Researcher: The target is the dinitrogenase iron-molybdenum cofactor protein from Mycoplasmatota, possibly a single domain of it.

Target sequence: MLVVAIAVKDNLIAQHFGHCDYFKVYEVENNQIKNDYQIKNPPHQKGALPNFLYQNNINVVITGNLGEMAVNNLVNLGIEAIRGVEGQPEEIIKKYLNNTLESSNVICEEHQNHNH

Starting minibinder: DRVMDEFLRLLRRLGGDPEEFARDYRAARAANPIEFMQFLQAARRNVQRLIKEHGPENPELAARLTEAFTRLLMEYLDERRAEPAAQ

Here is the predicted structure of the unmutated complex.
């Protein structure tokens, strides 16, 4: 059973992992969606969200923007982190399961600030 | 490993390089979780390329390769969860 969480805000993938409205969770077996549900983003979540996802048996998290520190925290908990994704959760999960989801791991705000 | 052998067999059939994958996999597994996930991201991109190039001609093989890749990922993630906090 693979458990995939997509961070959601306003019915789209959230651009800020820690500020989403909820996680859309898909339970997957043999590349088929067997169940889906939502879990609310917990209160007082600064720094606590990777552990929350781990405790909810999340294997993969998909979000728009995600900092390198958060990626490392998730990876160290055994959670694959996919970032630089846009669109609706229903489209994203299908592309992930078909291995056609395009993501960008090179979105870096520091490059835009290195004018000087 | 039965999961790895199946993936490598399917990878070859879809035009990939199973010897390169196996070498890079072993090196990344021996390093640390961050390097291993970077390896998986690169491996996923390579699988996606093969599916784009060869998948339309054999969609069942592309689906089987995708399933085998997911099983490799699950095997690693399950091992990580079974080994709590040696760090």
């Amino acid at each position: 059973m693979l458990v995939v969480a997509i961070a959601v805000k306003d019915n789209l993938i959230a651009q800020h992992f820690g500020h989403c409205d909820y996680f859309k969770v898909y339970e997957v077996e043999n590349n088929q969606i067997k169940n889906d549900y939502q879990i609310k983003n917990p209160p007082h979540q600064k720094g606590a969200l990777p552990n929350f996802l781990y405790q909810n048996n999340i294997n993969v998290v998909i979000t728009g923007n995600l900092g390198e520190m958060a990626v490392n925290n998730l990876v160290n908990l055994g959670i694959e982190a996919i970032r630089g994704v846009e669109g609706q959760p229903e489209e994203i999960i299908k592309k992930y399961l078909n291995n056609t989801l395009e993501s960008s791991n090179v979105i870096c705000e520091e490059h835009q600030n290195h004018n000087h | 490993d039965r999961v790895m052998d199946e993936f490598l067999r399917l990878l070859r059939r879809l035009g990939g390089d199973p010897e390169e994958f196996a070498r890079d996999y072993r090196a990344a597994r021996a390093a640390n979780p961050i390097e291993f996930m970077q390896f998986l991201q690169a491996a996923r991109r390579n699988v996606q390329r093969l599916i784009k190039e060869h998948g339309p001609e054999n969609p069942e093989l592309a689906a089987r390769l995708t399933e085998a890749f997911t099983r490799l990922l699950m095997e690693y993630l399950d091992e990580r969860r079974a080994e709590p906090a040696a760090q």

Every structure and outcome here is predicted by computation, with no binding measured.

The first candidate carries T70V, in the binder's helix 4. How does it fare?

Modeller: It ranks lower than the starting design, which remains the reference. Threonine only grazes the target's L2 and N31, and so does valine. Exchanging a hydroxyl for a methyl adds no reach, though the contacts leave the drop unexplained.

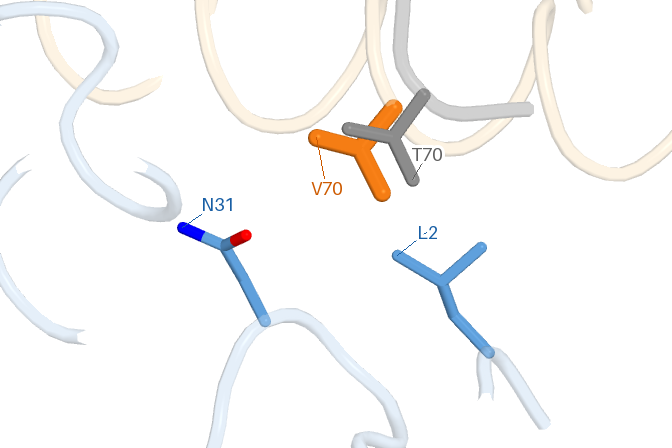
T70V beside the target's L2 and N31, with the old side chain gray, the new one orange and target residues blue. Each close-up shows one of several predicted models, with close polar atoms joined by dashes; the text follows the consensus of the predictions, so the two can differ.

Researcher: What about R81W, further along that helix?

Modeller: Predicted binding is sharply reduced. The binder's arginine lies against the target's Y54, but with tryptophan the complex has no reliable placement, so there are no new contacts to interpret. A rigid, bulky ring may be a poor substitute for a flexible, charged chain here.

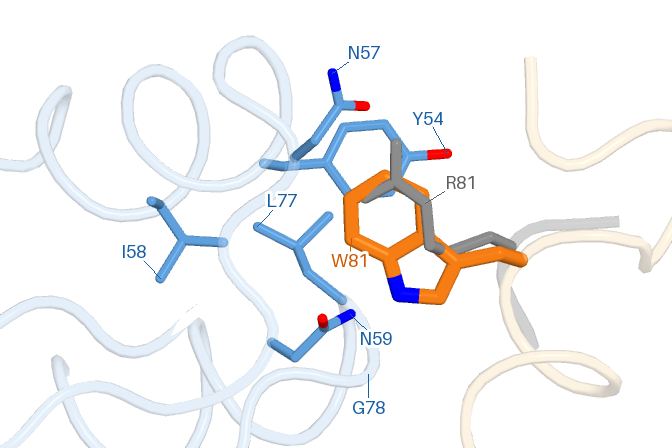
R81W with the target's Y54, N57, N59 and nearby residues.

Researcher: And A63L?

Modeller: Predicted binding is essentially unchanged, and the mutation is not kept. Neither alanine nor leucine makes lasting contact with the target, so the extra hydrophobic surface has no partner there.

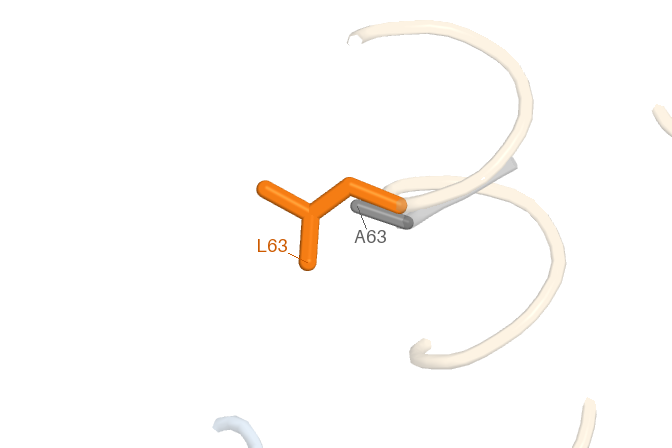
A63L, with no target residue near enough to draw.

Researcher: What does L73R do in helix 4?

Modeller: It gives a predicted loss. Leucine brushes the target's V60, E80 and Y96, while arginine forms a salt bridge with E80 and a hydrogen bond to Y96. However, the binder's R44 loses its own bridge to E80, and the binder's E67 and L77 lose some packing. The new arginine seems to take over a partner that is already engaged.

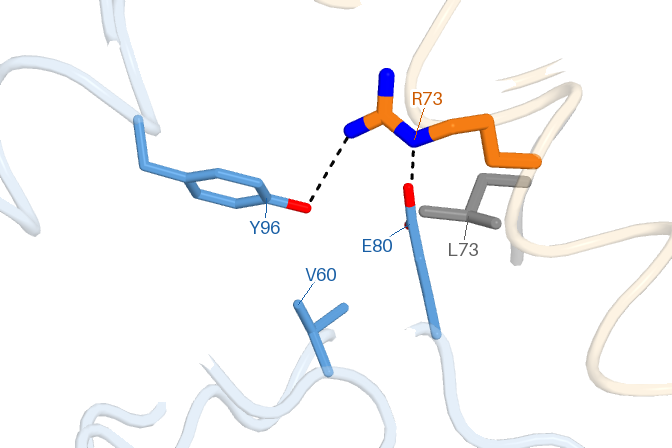
L73R with the target's V60, E80 and Y96.

Researcher: How do T66N, T70L and M74L fare together, all in helix 4?

Modeller: Predicted binding is improved, and this candidate becomes the reference. At binder position 66, packing against the target's N99 gives way to a hydrogen bond with the target's L97 backbone. The binder's L70 reaches the target's L97, a hydrophobic contact that threonine lacks. Its L74 rests against the target's M1 and L2, where methionine meets L2 and N59. The binder's Q48 also gains a hydrogen bond to the target's N99. Since the mutations arrive together, none can take the credit alone.

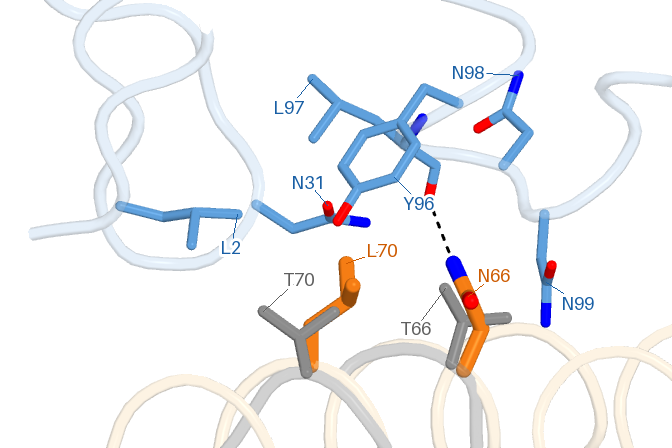
T66N and T70L with target residues including Y96, L97 and N99.

Researcher: Does R45E, a charge reversal in helix 3, make a difference?

Modeller: The ranking hardly moves, and the reference keeps its arginine. Neither side chain engages the target consistently, which probably explains why the sign of the charge matters so little.

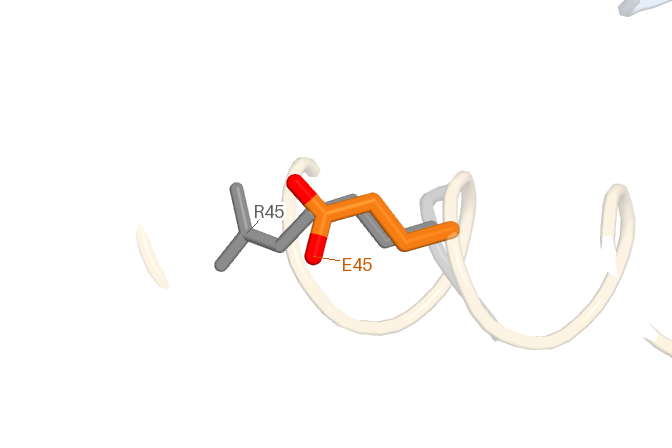
R45E, with no target residue within drawing range.

Researcher: What happens with L74I?

Modeller: That is a poorer predicted binder, so leucine stays. Leucine covers the target's M1 and L2, whereas isoleucine keeps only L2. The two are equally large, but isoleucine branches closer to the backbone, suggesting that shape matters here as well as hydrophobicity.

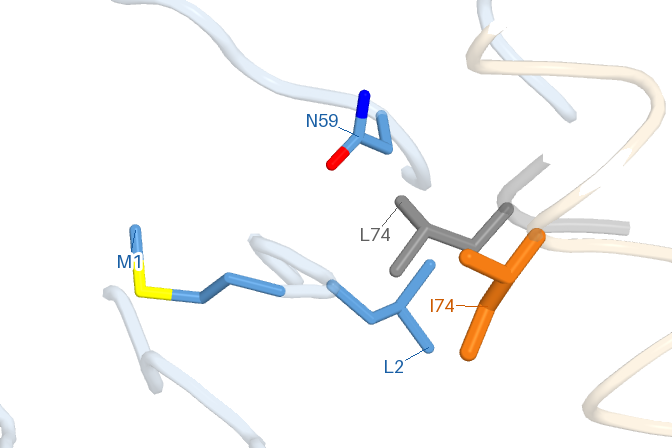
L74I with the target's M1, L2 and N59.

Researcher: And E67N and L73Y in helix 4, with Q87I at the binder's tail?

Modeller: The predicted loss is large. The binder's N67 goes from glutamate's glancing contact to packing against the target's N30 and N31, with a hydrogen bond to the N31 backbone. Its Y73 settles against the target's V60 and E80, and position 87 stays clear of the target. Meanwhile, the binder's L70 loses its packing with the target's L97. That may outweigh the additions, but the responsible mutation cannot be singled out.

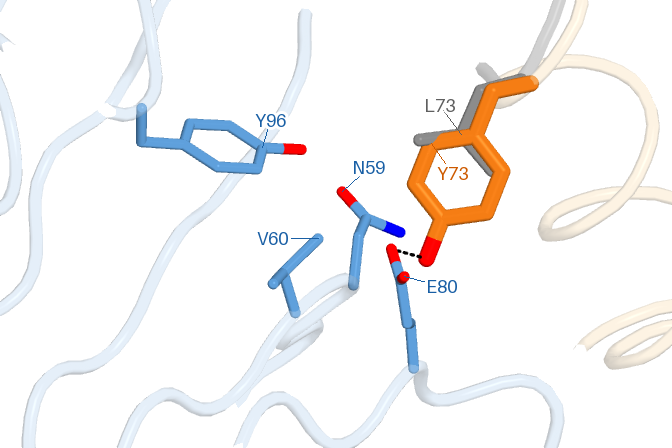
L73Y with the target's N59, V60, E80 and Y96.

Researcher: How does Q48R do, in helix 3?

Modeller: It ranks far higher and becomes the reference. Glutamine already hydrogen bonds to the target's N99 and to the backbone of its L101. Arginine keeps these, adds a bond to the N99 backbone and forms a salt bridge with the target's E102. The binder's R44 and N66 also gain hydrogen bonds to N99. A long, positive side chain with several hydrogen bond donors appears well suited to this loop's carbonyls and acidic residue.

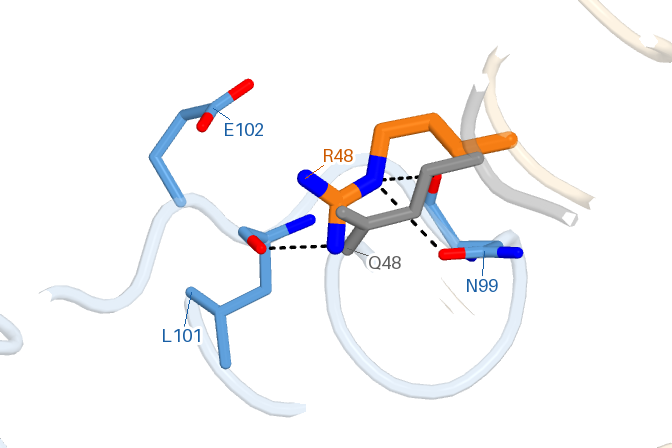
Q48R with the target's N99, L101 and E102.

Researcher: What about L77Y in helix 4?

Modeller: It is much inferior by the score. The binder's leucine lies across the target's N59, G78, I79 and E80. Tyrosine shifts toward the target's L2 and V60 and hydrogen bonds to E80, giving up G78 and I79. Packing changes elsewhere too: the binder's P33 and L40 gain contacts, while its I34, R44 and L73 lose some. The larger ring may force the binder to sit differently.

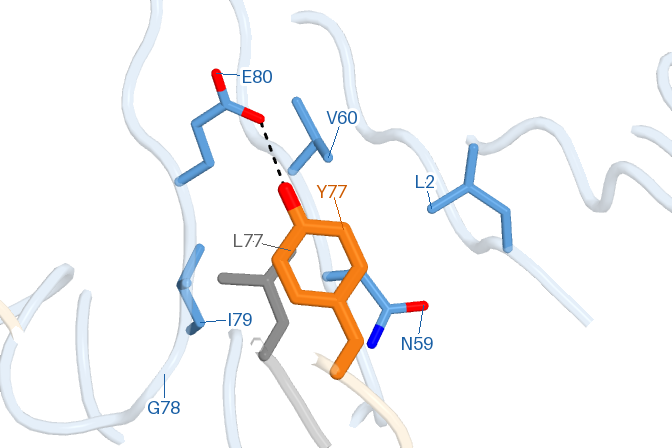
L77Y with target residues including N59, V60, G78 and E80.

Researcher: How do I34K and M37R in helix 3 fare alongside N66T?

Modeller: Predicted binding is greatly reduced. The binder's I34 sits against the target's N72 and V75, which lysine only skims. Its M37 contacts the target's V75 and E80; arginine bridges to E80 and bonds to the A81 backbone, but comes near the target's positively charged R83. The binder's T66 touches the target's N98 and lacks asparagine's hydrogen bonds. Weaker hydrophobic packing, charge repulsion and lost bonds could each contribute.

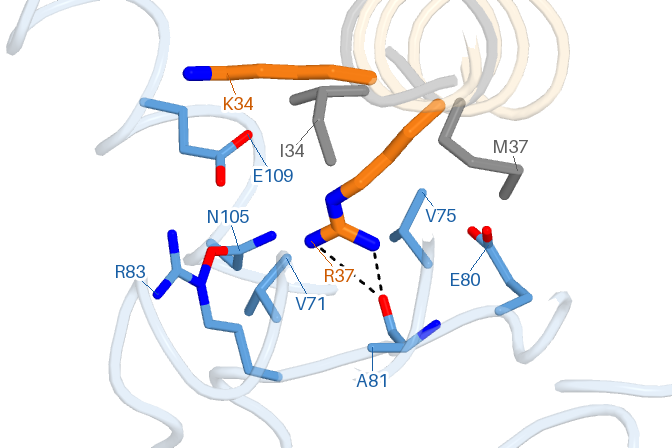
M37R and I34K with target residues including V75, E80, A81 and R83.

Researcher: And R80I in the binder's helix 4?

Modeller: Predicted binding stays about level, and the reference retains arginine. Isoleucine gives up the hydrogen bond to the target's N76 backbone but still rests against the target's G78. That bond therefore looks dispensable, at least with a hydrophobic replacement.

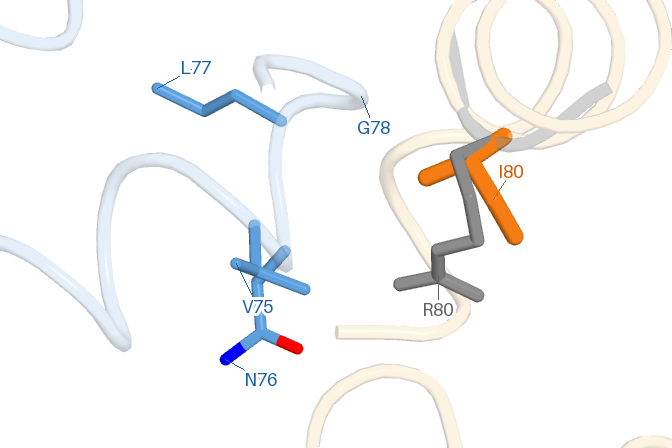
R80I with the target's V75, N76, L77 and G78.

Researcher: What comes of E67S?

Modeller: There is no clear predicted gain or loss, so it is not carried forward. Glutamate leans on the target's N31 and the shorter serine scarcely reaches it, while the binder's Q41 gains a hydrogen bond to the target's E80. Either the N31 contact is worth little or the changes offset each other.

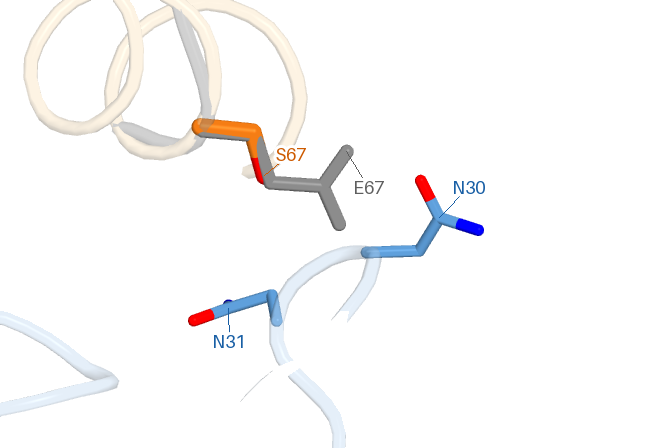
E67S with the target's N30 and N31.

Researcher: What about E67Q, L73M and L77N together?

Modeller: This candidate ranks far lower. The binder's Q67 preserves the contact with the target's N31, but its M73 no longer holds against the target's E80. Its small, polar N77 makes only faint contact where leucine covers the target's N59 and G78 to E80. The binder's R44 and R81 also lose interactions. Thinner packing along helix 4 is a plausible cause, though no mutation is isolated.

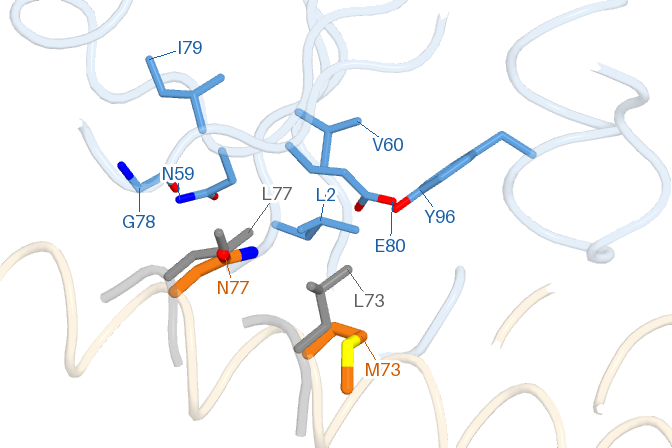
L77N and L73M with target residues including N59, G78, I79 and E80.

Researcher: How does R81E fare?

Modeller: It brings a large predicted loss. In the reference, the binder's R81 packs and hydrogen bonds with the target's Y54 and N57. Glutamate keeps none of this, and the binder's R44, N66 and E67 lose contacts too. With tryptophan also faring badly, the site seems to favor arginine's combination of reach and hydrogen bond donors.

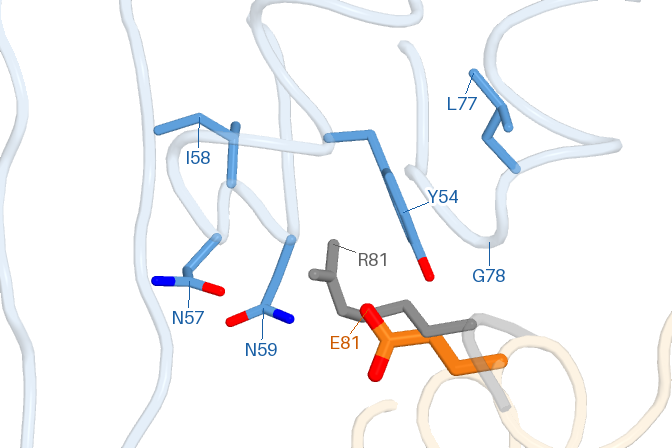
R81E with the target's Y54, N57, N59 and neighboring residues.

Researcher: And L70F, L73H and L77S?

Modeller: They make a poorer predicted binder. The binder's F70 retains the target's Y96 and L97 and adds L2 and N31, while its H73 meets the target's E80 as leucine does. Serine at binder position 77 loses most of leucine's packing, and the binder's R81 loses a hydrogen bond to the target's N57. This fits a preference for leucine at 77, although the other mutations may share the blame.

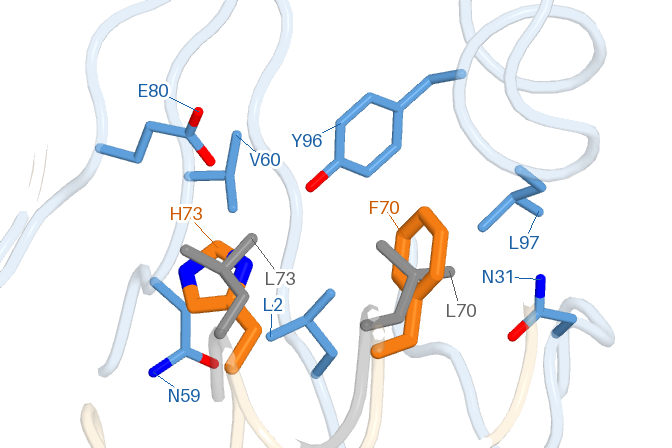
L70F and L73H with target residues including L2, E80, Y96 and L97.

Researcher: What does P84V do, at the end of helix 4?

Modeller: It yields a predicted gain and becomes the reference. Proline just brushes the target's N76, whereas valine nestles against the target's Y54 and L77. This hydrophobic contact apparently outweighs the loss of the binder's N66 bond to the target's N99 and of some packing at the target's E80. Valine also restores a backbone NH, which may steady the helix end.

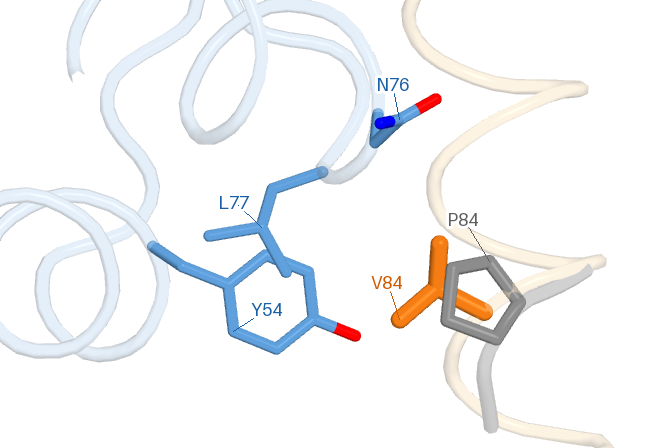
P84V with the target's Y54, N76 and L77.

Researcher: What about R80N on the binder?

Modeller: Predicted binding is reduced. Asparagine still meets the target's G78, but bonds to the backbone of the target's V75 instead of N76. The binder's L77 loses its packing with the target's G78 and I79, and its R44 loses packing with the target's N99. Since isoleucine is tolerated without the N76 bond, these disturbed contacts are the likelier explanation.

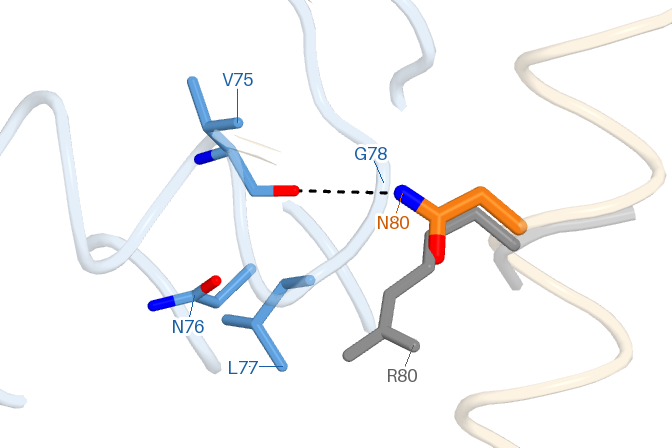
R80N with the target's V75, N76, L77 and G78.

Researcher: And L73K?

Modeller: It is inferior by the score and is not kept. Where leucine lightly touches the target's E80 and Y96, lysine makes a salt bridge and a hydrogen bond. Yet the binder's R44 loses its hold on both residues. As with L73R, a positive charge here appears to compete with R44.

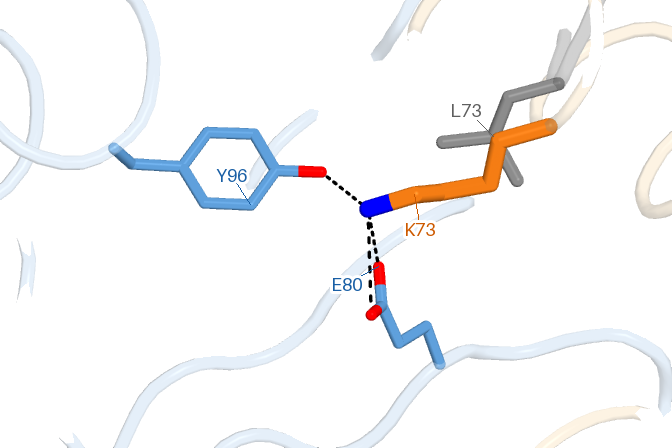
L73K with the target's E80 and Y96.

Researcher: Which design is best overall?

Modeller: The one carrying Q48R, T66N, T70L, M74L and P84V. It ranks far above the start, and its interface is predicted with confidence.

Final sequence: DRVMDEFLRLLRRLGGDPEEFARDYRAARAANPIEFMQFLQAARRNVRRLIKEHGPENPELAARLNEAFLRLLLEYLDERRAEVAAQ

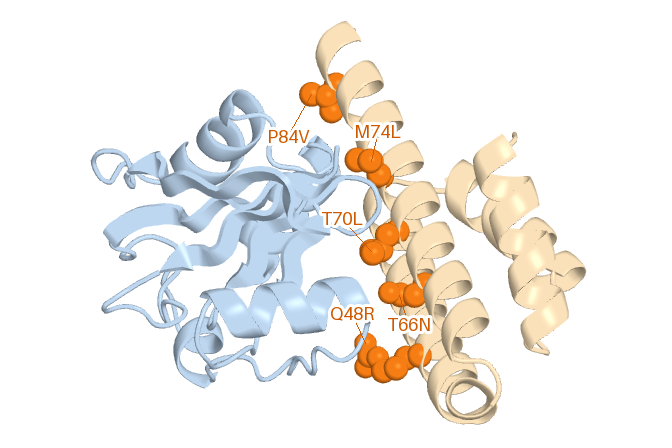
The final complex, with the target pale blue, the binder pale orange and side chains that differ from the start as orange spheres.

Researcher: What does this target want from a binder?

Modeller: The predictions favor arginines at binder positions 44, 48 and 81, facing respectively the target's E80 and Y96, its loop from N99 to E102, and its Y54 and N57. They also favor well-fitted hydrophobic side chains: leucine at 74 against the target's M1 and L2, leucine at 77 over its N59, G78 and I79, and valine at 84 against its Y54 and L77. The binder's I34 and M37 cover the target's V75, and its N66 and L70 engage the target's L97, though these are supported only by combined mutations.

Binder positions 45, 63 and 67 tolerate the single changes tried, and 80 accepts isoleucine but fares worse with asparagine. The predictions argue against positive charge at 73, tryptophan or glutamate at 81, isoleucine at 74, and tyrosine or probably small polar residues at 77. Here, a new salt bridge or hydrogen bond tends to rank poorly when it comes at the expense of established contacts.